The binder, a nanobody, covers a largely helical surface of an AraC family transcriptional regulator from Gammaproteobacteria, along with loops near both ends of the chain. Aromatic and aliphatic side chains lie among arginines here.

Target sequence: MPSSNDKLLQPILHTLEHQPTNEKSLKEWADELHTTERTLARHCQDKLGMSFTEWRQRRKFLYSLHLLRKGLSVKEIALTLGYHQASPFISLFKRHAACTPEQYRQRFYPRTEQPQ

Starting nanobody: EVQLAESGGGLVEPGGSLRLSCAASGRILDIIIMGWGRQAPGKQRELVATIDYYGGTSYVDSVKGRFTISRDNAKNTVYLQMNSLKPEDTAVYYCNAKATLGSGRVRESWGQGTQVTVSS

Computed backbone of the complex, before any changes:
């Protein structure tokens, strides 16, 4: 996950590290940090190498891997991440992992000798 | 793109313990999952443990309960604590990372390996 010691971004990064489903917008962050969306967007690009939107989507993807290991269904994961339907989550997942969530379990985890 | 440096291998008696470390560098922003594999003489390399960013873990049955994978996200480092070691655990242990290349492609990277030998 991209990270930075940037003083302006640090509260945002800390919050989202501990609350990966937090939905606070860039505008809401700018208001809270007494700055502008333009300033935060520039810091995201300069310090993280991506937009806030891209960073958040990657955060959601990485958290979905955790939920997948916990045994949540695709629908449950999508709802947890703030989607209303499974389709946008599956699209996010495929963009980052090049496979479906079910295929990910088969390809990226150690094989077990006794399937459950 | 991603460089993996393992350390912590060695010679240990049965029942002993070792802790392996793997530091990741380079394009670490692309990494989606890390883990450890091993290759015993005359056998294929097998993935034995994985860990995701938020700490979810998986293990092959042969090491479950004896090995523990953990990570330090601030240092981009992954550890394998190996307890109750058996001669069957003798192998070269490789750090593993899977990273997205964008456009839905994933690349696997392996480190150079560290030898673990369990013998009386």
């Amino acid at each position: 996950m991209p990270s930075s010691n940037d003083k302006l971004l640090q509260p945002i990064l800390h919050t989202l590290e501990h609350q990966p489903t937090n939905e606070k917008s860039l505008k809401e962050w700018a208001d809270e940090l007494h700055t502008t969306e333009r300033t935060l967007a520039r810091h995201c690009q300069d310090k993280l190498g991506m937009s806030f939107t891209e960073w958040r989507q990657r955060r959601k993807f990485l958290y979905s891997l955790h939920l997948l290991r916990k045994g949540l269904s695709v629908k449950e994961i999508a709802l947890t991440l703030g989607y209303h339907q499974a389709s946008p989550f599956i699209s996010l997942f495929k963009r980052h992992a090049a496979c479906t969530p079910e295929q990910y379990r088969q390809r990226f985890y150690p094989r077990t000798e006794q399937p459950q | 793109e991603v460089q993996l440096a393992e350390s912590g291998g060695g010679l240990v008696e049965p029942g002993g313990s070792l802790r392996l470390s793997c530091a990741a560098s380079g394009r670490i922003l692309d990494i989606i999952i890390m883990g450890w594999g091993r290759q015993a003489p005359g056998k294929q390399r097998e993935l034995v443990a994985t860990i995701d960013y938020y700490g979810g873990t998986s293990y092959v049955d042969s090491v479950k309960g004896r090995f523990t994978i953990s990570r330090d996200n601030a240092k981009n480092t992954v550890y394998l604590q190996m307890n109750s070691l058996k001669p069957e655990d003798t192998a070269v242990y490789y750090c593993n990372a899977k990273a997205t290349l964008g456009s839905g492609r994933v690349r696997e990277s392996w480190g150079q390996g560290t030898q673990v030998t369990v013998s009386s």

Numbering runs sequentially along each chain rather than by an antibody scheme. Every gain, loss and neutral result below is a computational estimate, as is every structure.

Initially, the binder's CDR1 loop meets target residues including R58, F61 and L62. CDR2 reaches target R69 and P110, among others, and CDR3 lies against target A97 and F108.

## Mutant 1

L29K/Y54D/S58K/K98L ranks better than the start and is carried forward. In CDR2, position 54 trades broad aromatic packing for a salt bridge to target R69, while binder K58 hydrogen-bonds to that arginine's backbone. In CDR3, L98 meets target Y104 as well as F108, plausibly a better setting for leucine than for lysine. In CDR1, position 29 loses its hold on target P2 and R58. The pose also shifts, and no single substitution can take the credit.

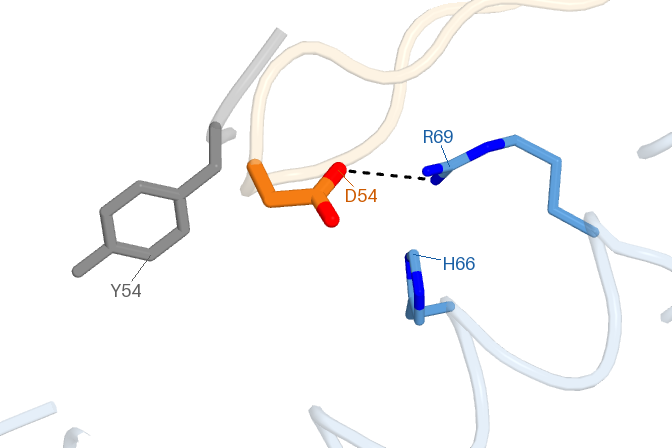
Y54D near target H66 and R69, with the old binder laid onto the new pose (old side chain gray, new orange, target blue). In every panel, a dashed line is a polar contact in that particular model; the text follows the consensus of the predictions, so the two can differ.

## Mutant 2

With D52S/Y53R/G56L/Y59F, all in CDR2, the design ranks far worse than the best design so far. It has no reliable modelled placement. Binder D52 had formed a salt bridge with target R69, and binder Y53 had rested on target L62. Removing an acid while adding a positive charge may suit this arginine-bearing surface poorly.

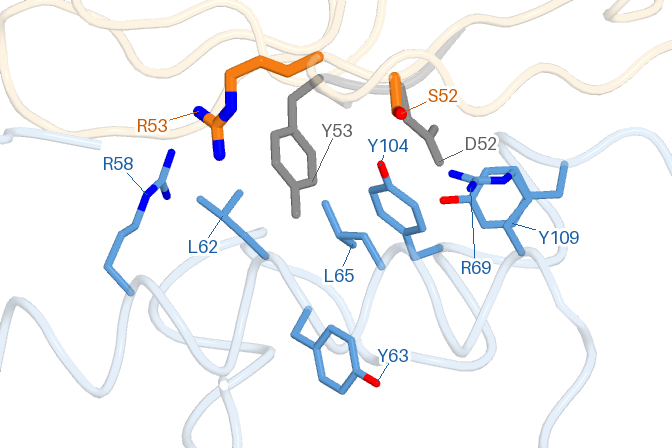
D52S/Y53R laid onto the earlier pose, with target residues including L62, R69 and Y109.

## Mutant 3

V106A ranks far better and is kept. This CDR3 residue still touches target A97 but leaves A98. Elsewhere, binder I32 gains target L65 and binder D54 hydrogen-bonds to target H66, while some contacts with target F108 and Y109 disappear. The smaller side chain may let the loop settle more comfortably, though the contacts do not explain so large a gain.

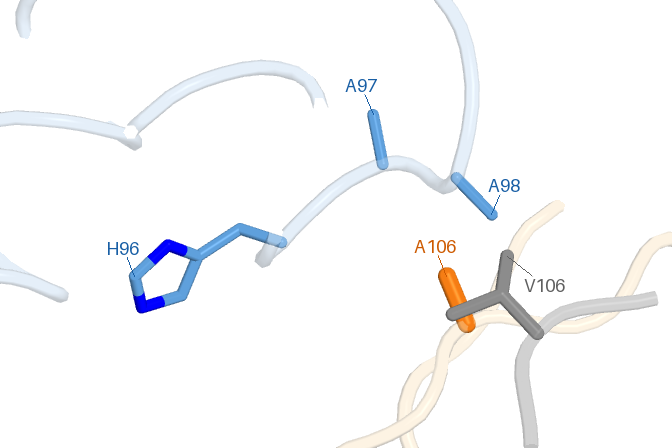
V106A beside target H96, A97 and A98.

## Mutant 4

The CDR1 pair K29I/I33L ranks far worse. Position 29 sheds a positive charge near target R58 but finds no stable partner. Binder L33 meets target Y104 and F108 as isoleucine did, and binder I32 loses target L65. These modest changes leave the drop largely unexplained, although isoleucine's branching may fit the aromatic pair better.

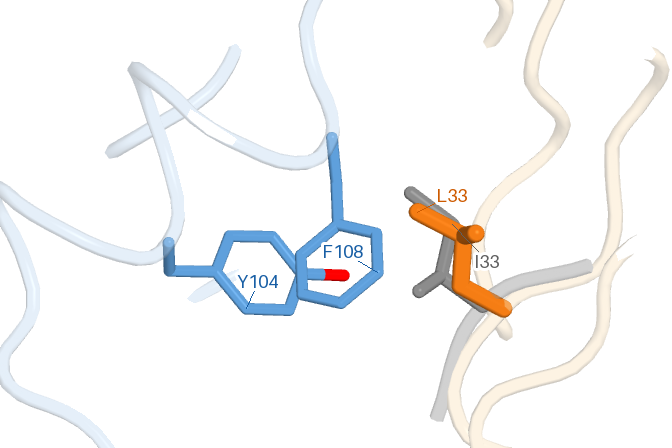
I33L with target Y104 and F108.

## Mutant 5

K29L/D30L ranks better and becomes the best design so far. The restored leucine at CDR1 position 29 lies against target P2 and M50, removing the like charge near target R58. Binder position 30 gives up a salt bridge to that arginine and a hydrogen bond to the target M1 backbone, and instead nestles against target M1 and L62. Together, nonpolar packing and reduced repulsion appear to outweigh the lost polar bonds.

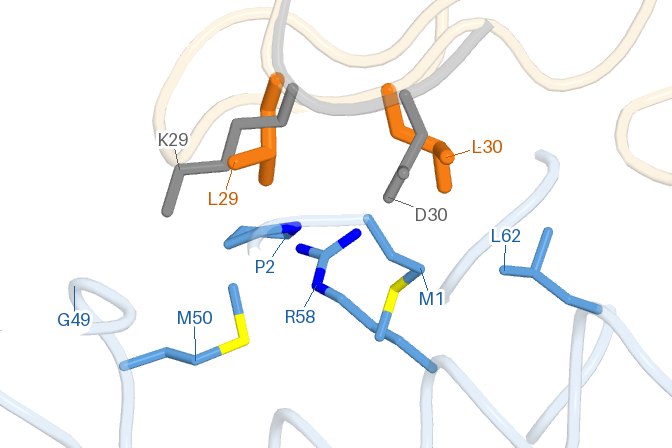
K29L/D30L among target residues including M1, P2, M50, R58 and L62.

## Mutant 6

Y59G/L98W ranks far worse, and no dependable complex emerges. In CDR3, L98 had fitted against target Y104 and F108, where tryptophan may be too bulky. In CDR2, Y59 had only grazed target P110 and T112, but glycine could loosen the backbone there. Either substitution could be responsible.

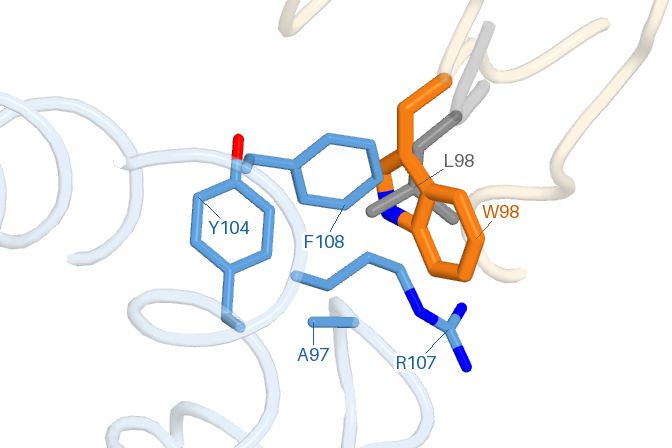
L98W with target A97, Y104, R107 and F108.

## Mutant 7

On its own, E108W in CDR3 ranks far worse. The glutamate had paired with target R107 and leaned on target F108. Tryptophan touches target Y104 and F108 and hydrogen-bonds to the target A97 backbone, but the salt bridge is gone. The pose shifts, costing contacts with target M50 and P110. The added aromatic surface apparently cannot repay those losses.

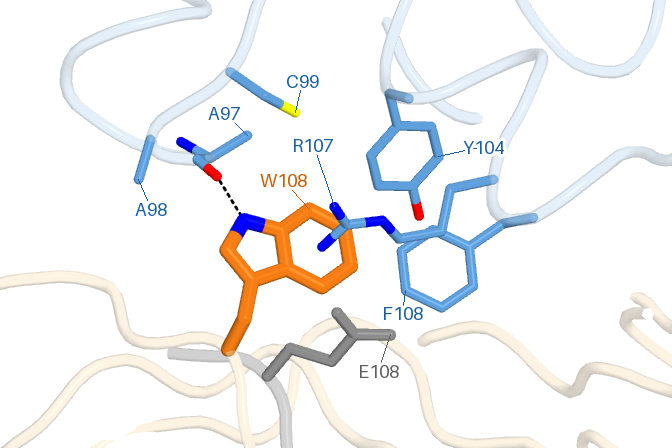
E108W near target A97, Y104, R107 and F108.

## Mutant 8

Enlarging a CDR1 side chain with I33W gives a mutant that ranks far worse. Tryptophan retains contact with target Y104 and F108 and hydrogen-bonds to the latter's backbone, while binder T50 loses its own bond to that backbone. Binder D52 gains contacts with target Y109. The contacts alone do not account for the decline, but the large ring may fit awkwardly.

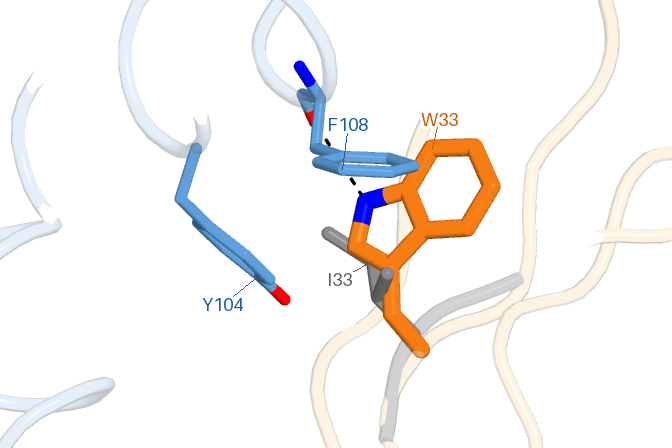
I33W against target Y104 and F108.

## Mutant 9

E108F ranks worse. The binder's new CDR3 phenylalanine lies against target R107 and F108 but cannot form glutamate's salt bridge. Both aromatic replacements lose that bridge and fall behind, which suggests that charge pairing matters more here than extra nonpolar surface.

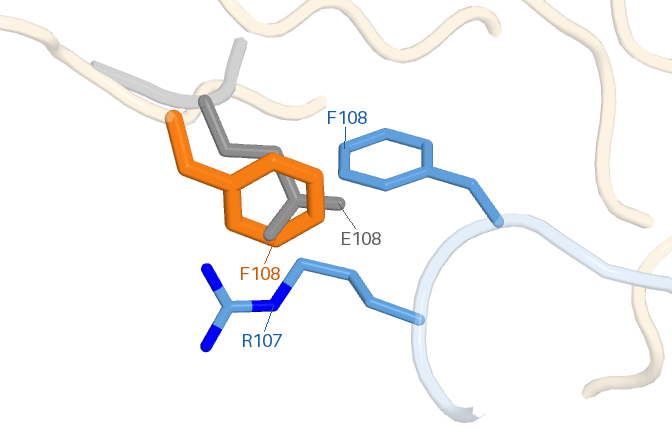
Binder E108F beside target R107 and F108.

## Mutant 10

The combination I33L/D52S/Y53F/Y59K ranks far worse. In CDR1, L33 keeps target F108 but loses Y104. In CDR2, S52 merely brushes target R69, with no salt bridge. Binder F53 lacks the hydroxyl to bond with the target M1 backbone, though it touches target L62 and L65, and binder position 59 stays peripheral. Several interactions weaken at once, so their costs cannot be separated.

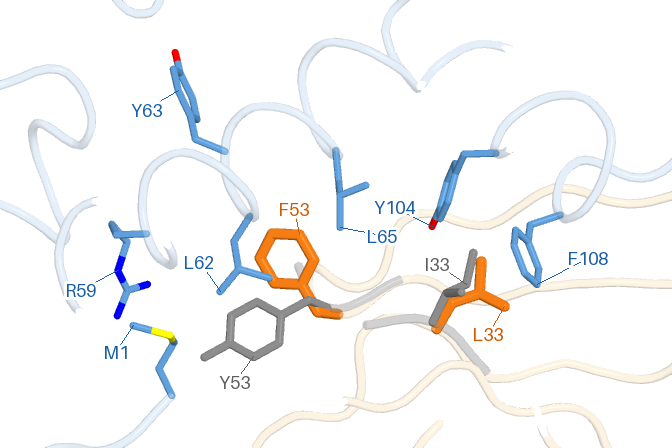
Y53F/I33L with target residues including M1, L62, L65, Y104 and F108.

## Mutant 11

D52N, a small change in CDR2, ranks worse. Asparagine is about the size of aspartate but neutral, and the salt bridge and packing with target R69 dwindle to glancing contact with target L65 and R69. This isolated substitution points to the negative charge as the useful feature.

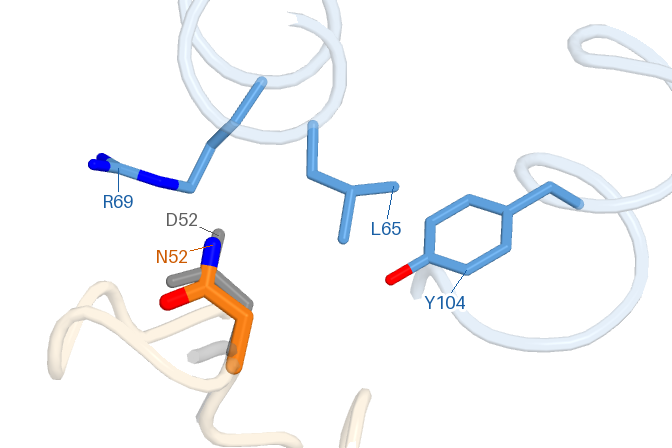
D52N near target L65, R69 and Y104.

## Mutant 12

L29F/T50V/G56S/K58P ranks far worse. In CDR1, F29 adds contact with target R58, and in CDR2, S56 gains a hydrogen bond to target R69. However, binder V50 loses threonine's bond to the target F108 backbone, and binder P58 no longer reaches target R69. The missing bond or proline's backbone constraint may outweigh the gains, but neither is tested alone.

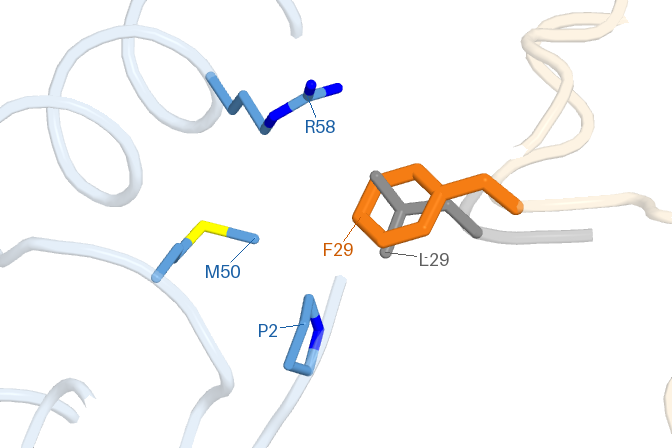
L29F with target P2, M50 and R58.

## Mutant 13

L30F/G56A/T57S/Y59F ranks about level with the best design so far and is not adopted. In CDR1, F30 keeps target M1 but leaves L62. In CDR2, A56 makes fuller contact with target R69, while positions 57 and 59 have little or no contact before or after. The substitutions may each be mild, or their effects may cancel.

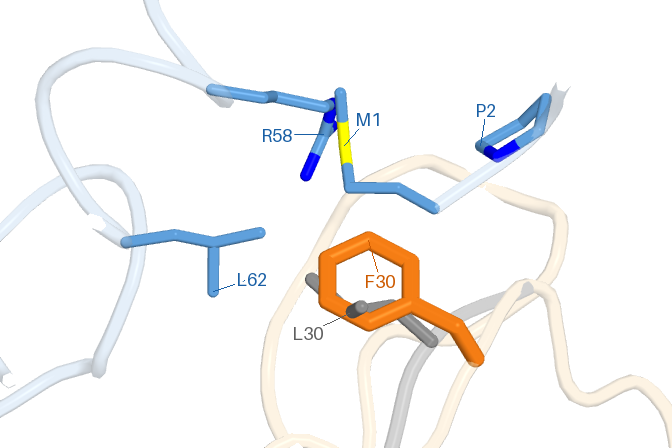
L30F near target M1, P2, R58 and L62.

## Mutant 14

The charge reversal D52K ranks far worse and leaves the binder's placement uncertain. A positive side chain now occupies the CDR2 position that paired with target R69, so repulsion is a likely cause, perhaps with added bulk. The order of aspartate, then asparagine, then lysine supports a preference for an acid.

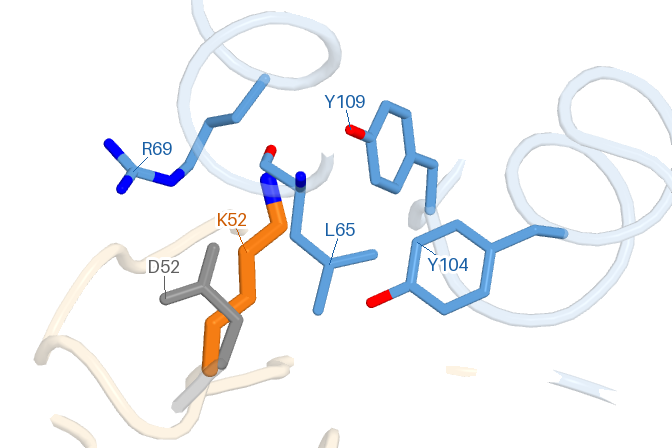
D52K laid onto the earlier pose, with target L65, R69, Y104 and Y109.

## Mutant 15

K58I leaves the ranking essentially unchanged, and lysine stays. Isoleucine at this CDR2 position covers the same target residues: R69, Y109 and P110. Lysine therefore seems to contribute through its hydrocarbon stem more than its charge.

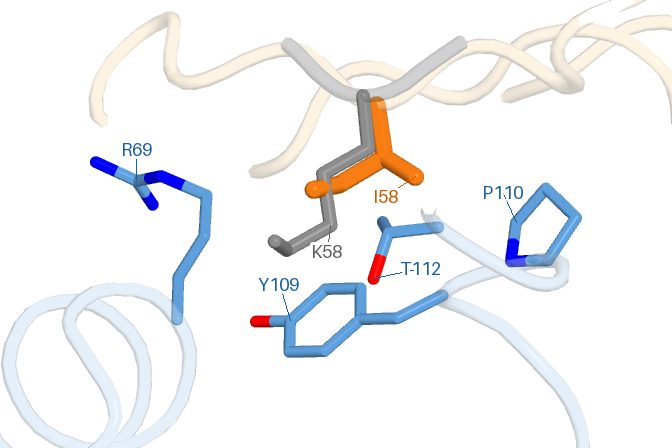
K58I with target R69, Y109, P110 and T112.

## Mutant 16

L98I ranks far worse, with no trustworthy pose to inspect. The CDR3 leucine had sat against target Y104 and F108. Isoleucine has the same size and similar hydrophobicity but branches closer to the backbone, so the result suggests a strict shape requirement, either at the interface or within the loop.

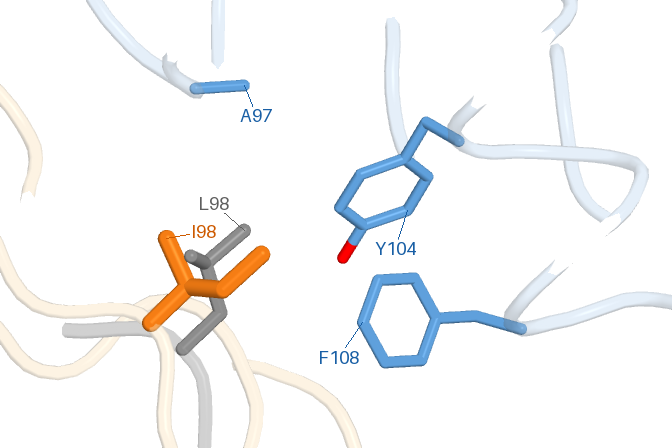
L98I beside target A97, Y104 and F108.

## Mutant 17

Spanning all three CDRs, I33R/T50S/G56I/E108I ranks far worse. The complex cannot be modelled with confidence, so only the old contacts offer clues. A charge replaces binder I33 beside target Y104 and F108, and the acid that paired with target R107 is removed. The CDR2 substitutions could also disturb packing near target P110 and R69.

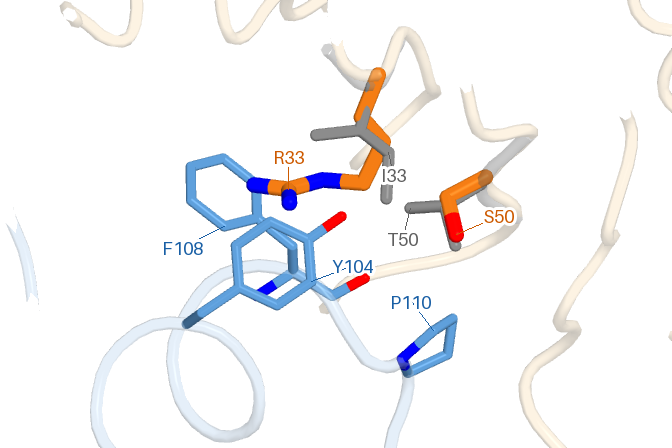
I33R/T50S laid onto the earlier pose, with target Y104, F108 and P110.

## Mutant 18

I32L/Y53E/G56A/T100I ranks far worse and yields no convincing arrangement on the target. In CDR1, I32 had touched target F61, and in CDR2, Y53 had linked target L62 and the M1 backbone. Binder G56 and T100 made only marginal contact. Glutamate beside a target leucine is one plausible liability, and the reshaped side chain at 32 is another.

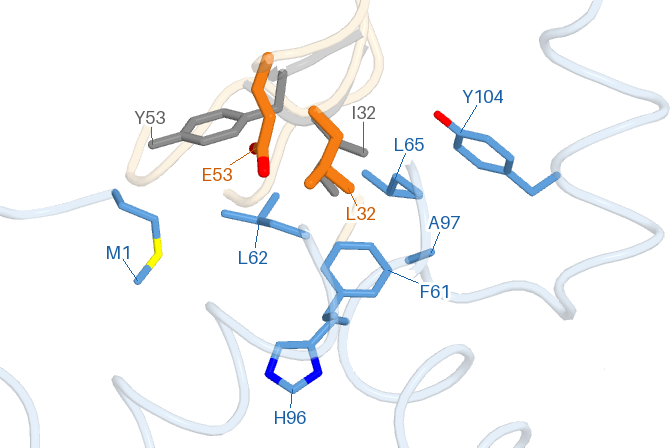
I32L/Y53E laid onto the earlier pose, with target residues including M1, F61 and L62.

## Mutant 19

With I33G/Y53R, the design ranks far worse and its position on the target is unresolved. Glycine removes the CDR1 side chain that met target Y104 and F108, while arginine puts a charge where the CDR2 tyrosine met target L62. Both probably undermine nonpolar packing, in unknown shares.

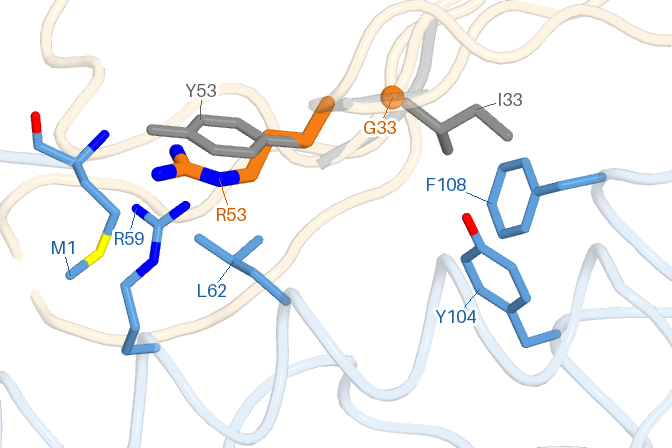
Y53R/I33G laid onto the earlier pose, with target residues including L62, Y104 and F108.

## The resulting design

The best design overall is mutant 5, which ranks far better than the start and has a confidently predicted interface. It carries D30L/Y54D/S58K/K98L/V106A, with position 29 back at its original leucine.

Final sequence: EVQLAESGGGLVEPGGSLRLSCAASGRILLIIIMGWGRQAPGKQRELVATIDYDGGTKYVDSVKGRFTISRDNAKNTVYLQMNSLKPEDTAVYYCNALATLGSGRARESWGQGTQVTVSS

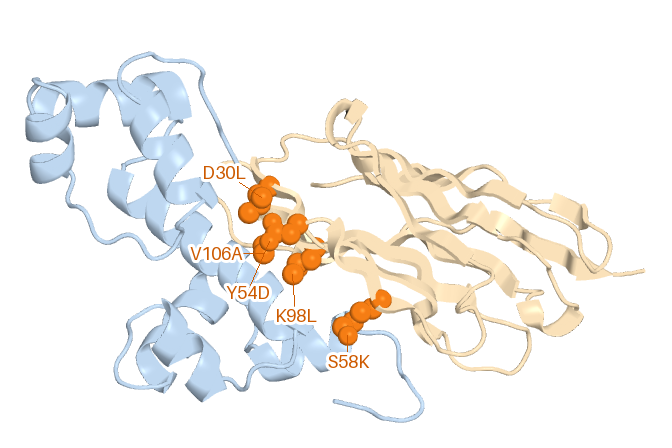
The whole final complex, with the target pale blue, the binder pale orange and side chains that differ from the start as orange spheres.

The predictions favor closely fitted aliphatic side chains against target Y104 and F108: isoleucine at binder position 33 and leucine at 98. Every mutant that replaces either ranks far worse, including the single substitutions I33W and L98I. They also favor two acids, binder D52 facing target R69 and binder E108 facing target R107, and a small alanine at binder 106 beside target A97.

Toward the target's N-terminus, binder L29 and L30 are preferred as a pair, covering target M1, P2, M50 and L62. Binder I32, T50 and Y53 supply packing, and the last two also hydrogen-bond to the target backbone. They are sensible to retain, although they are only ever changed alongside other residues. Binder position 58 accepts lysine or isoleucine against target R69, Y109 and P110.

For predicted binding, the changes to avoid are neutralizing or reversing the charge at binder 52, exchanging the acid at 108 for an aromatic ring, and altering bulk or branching at 33 and 98.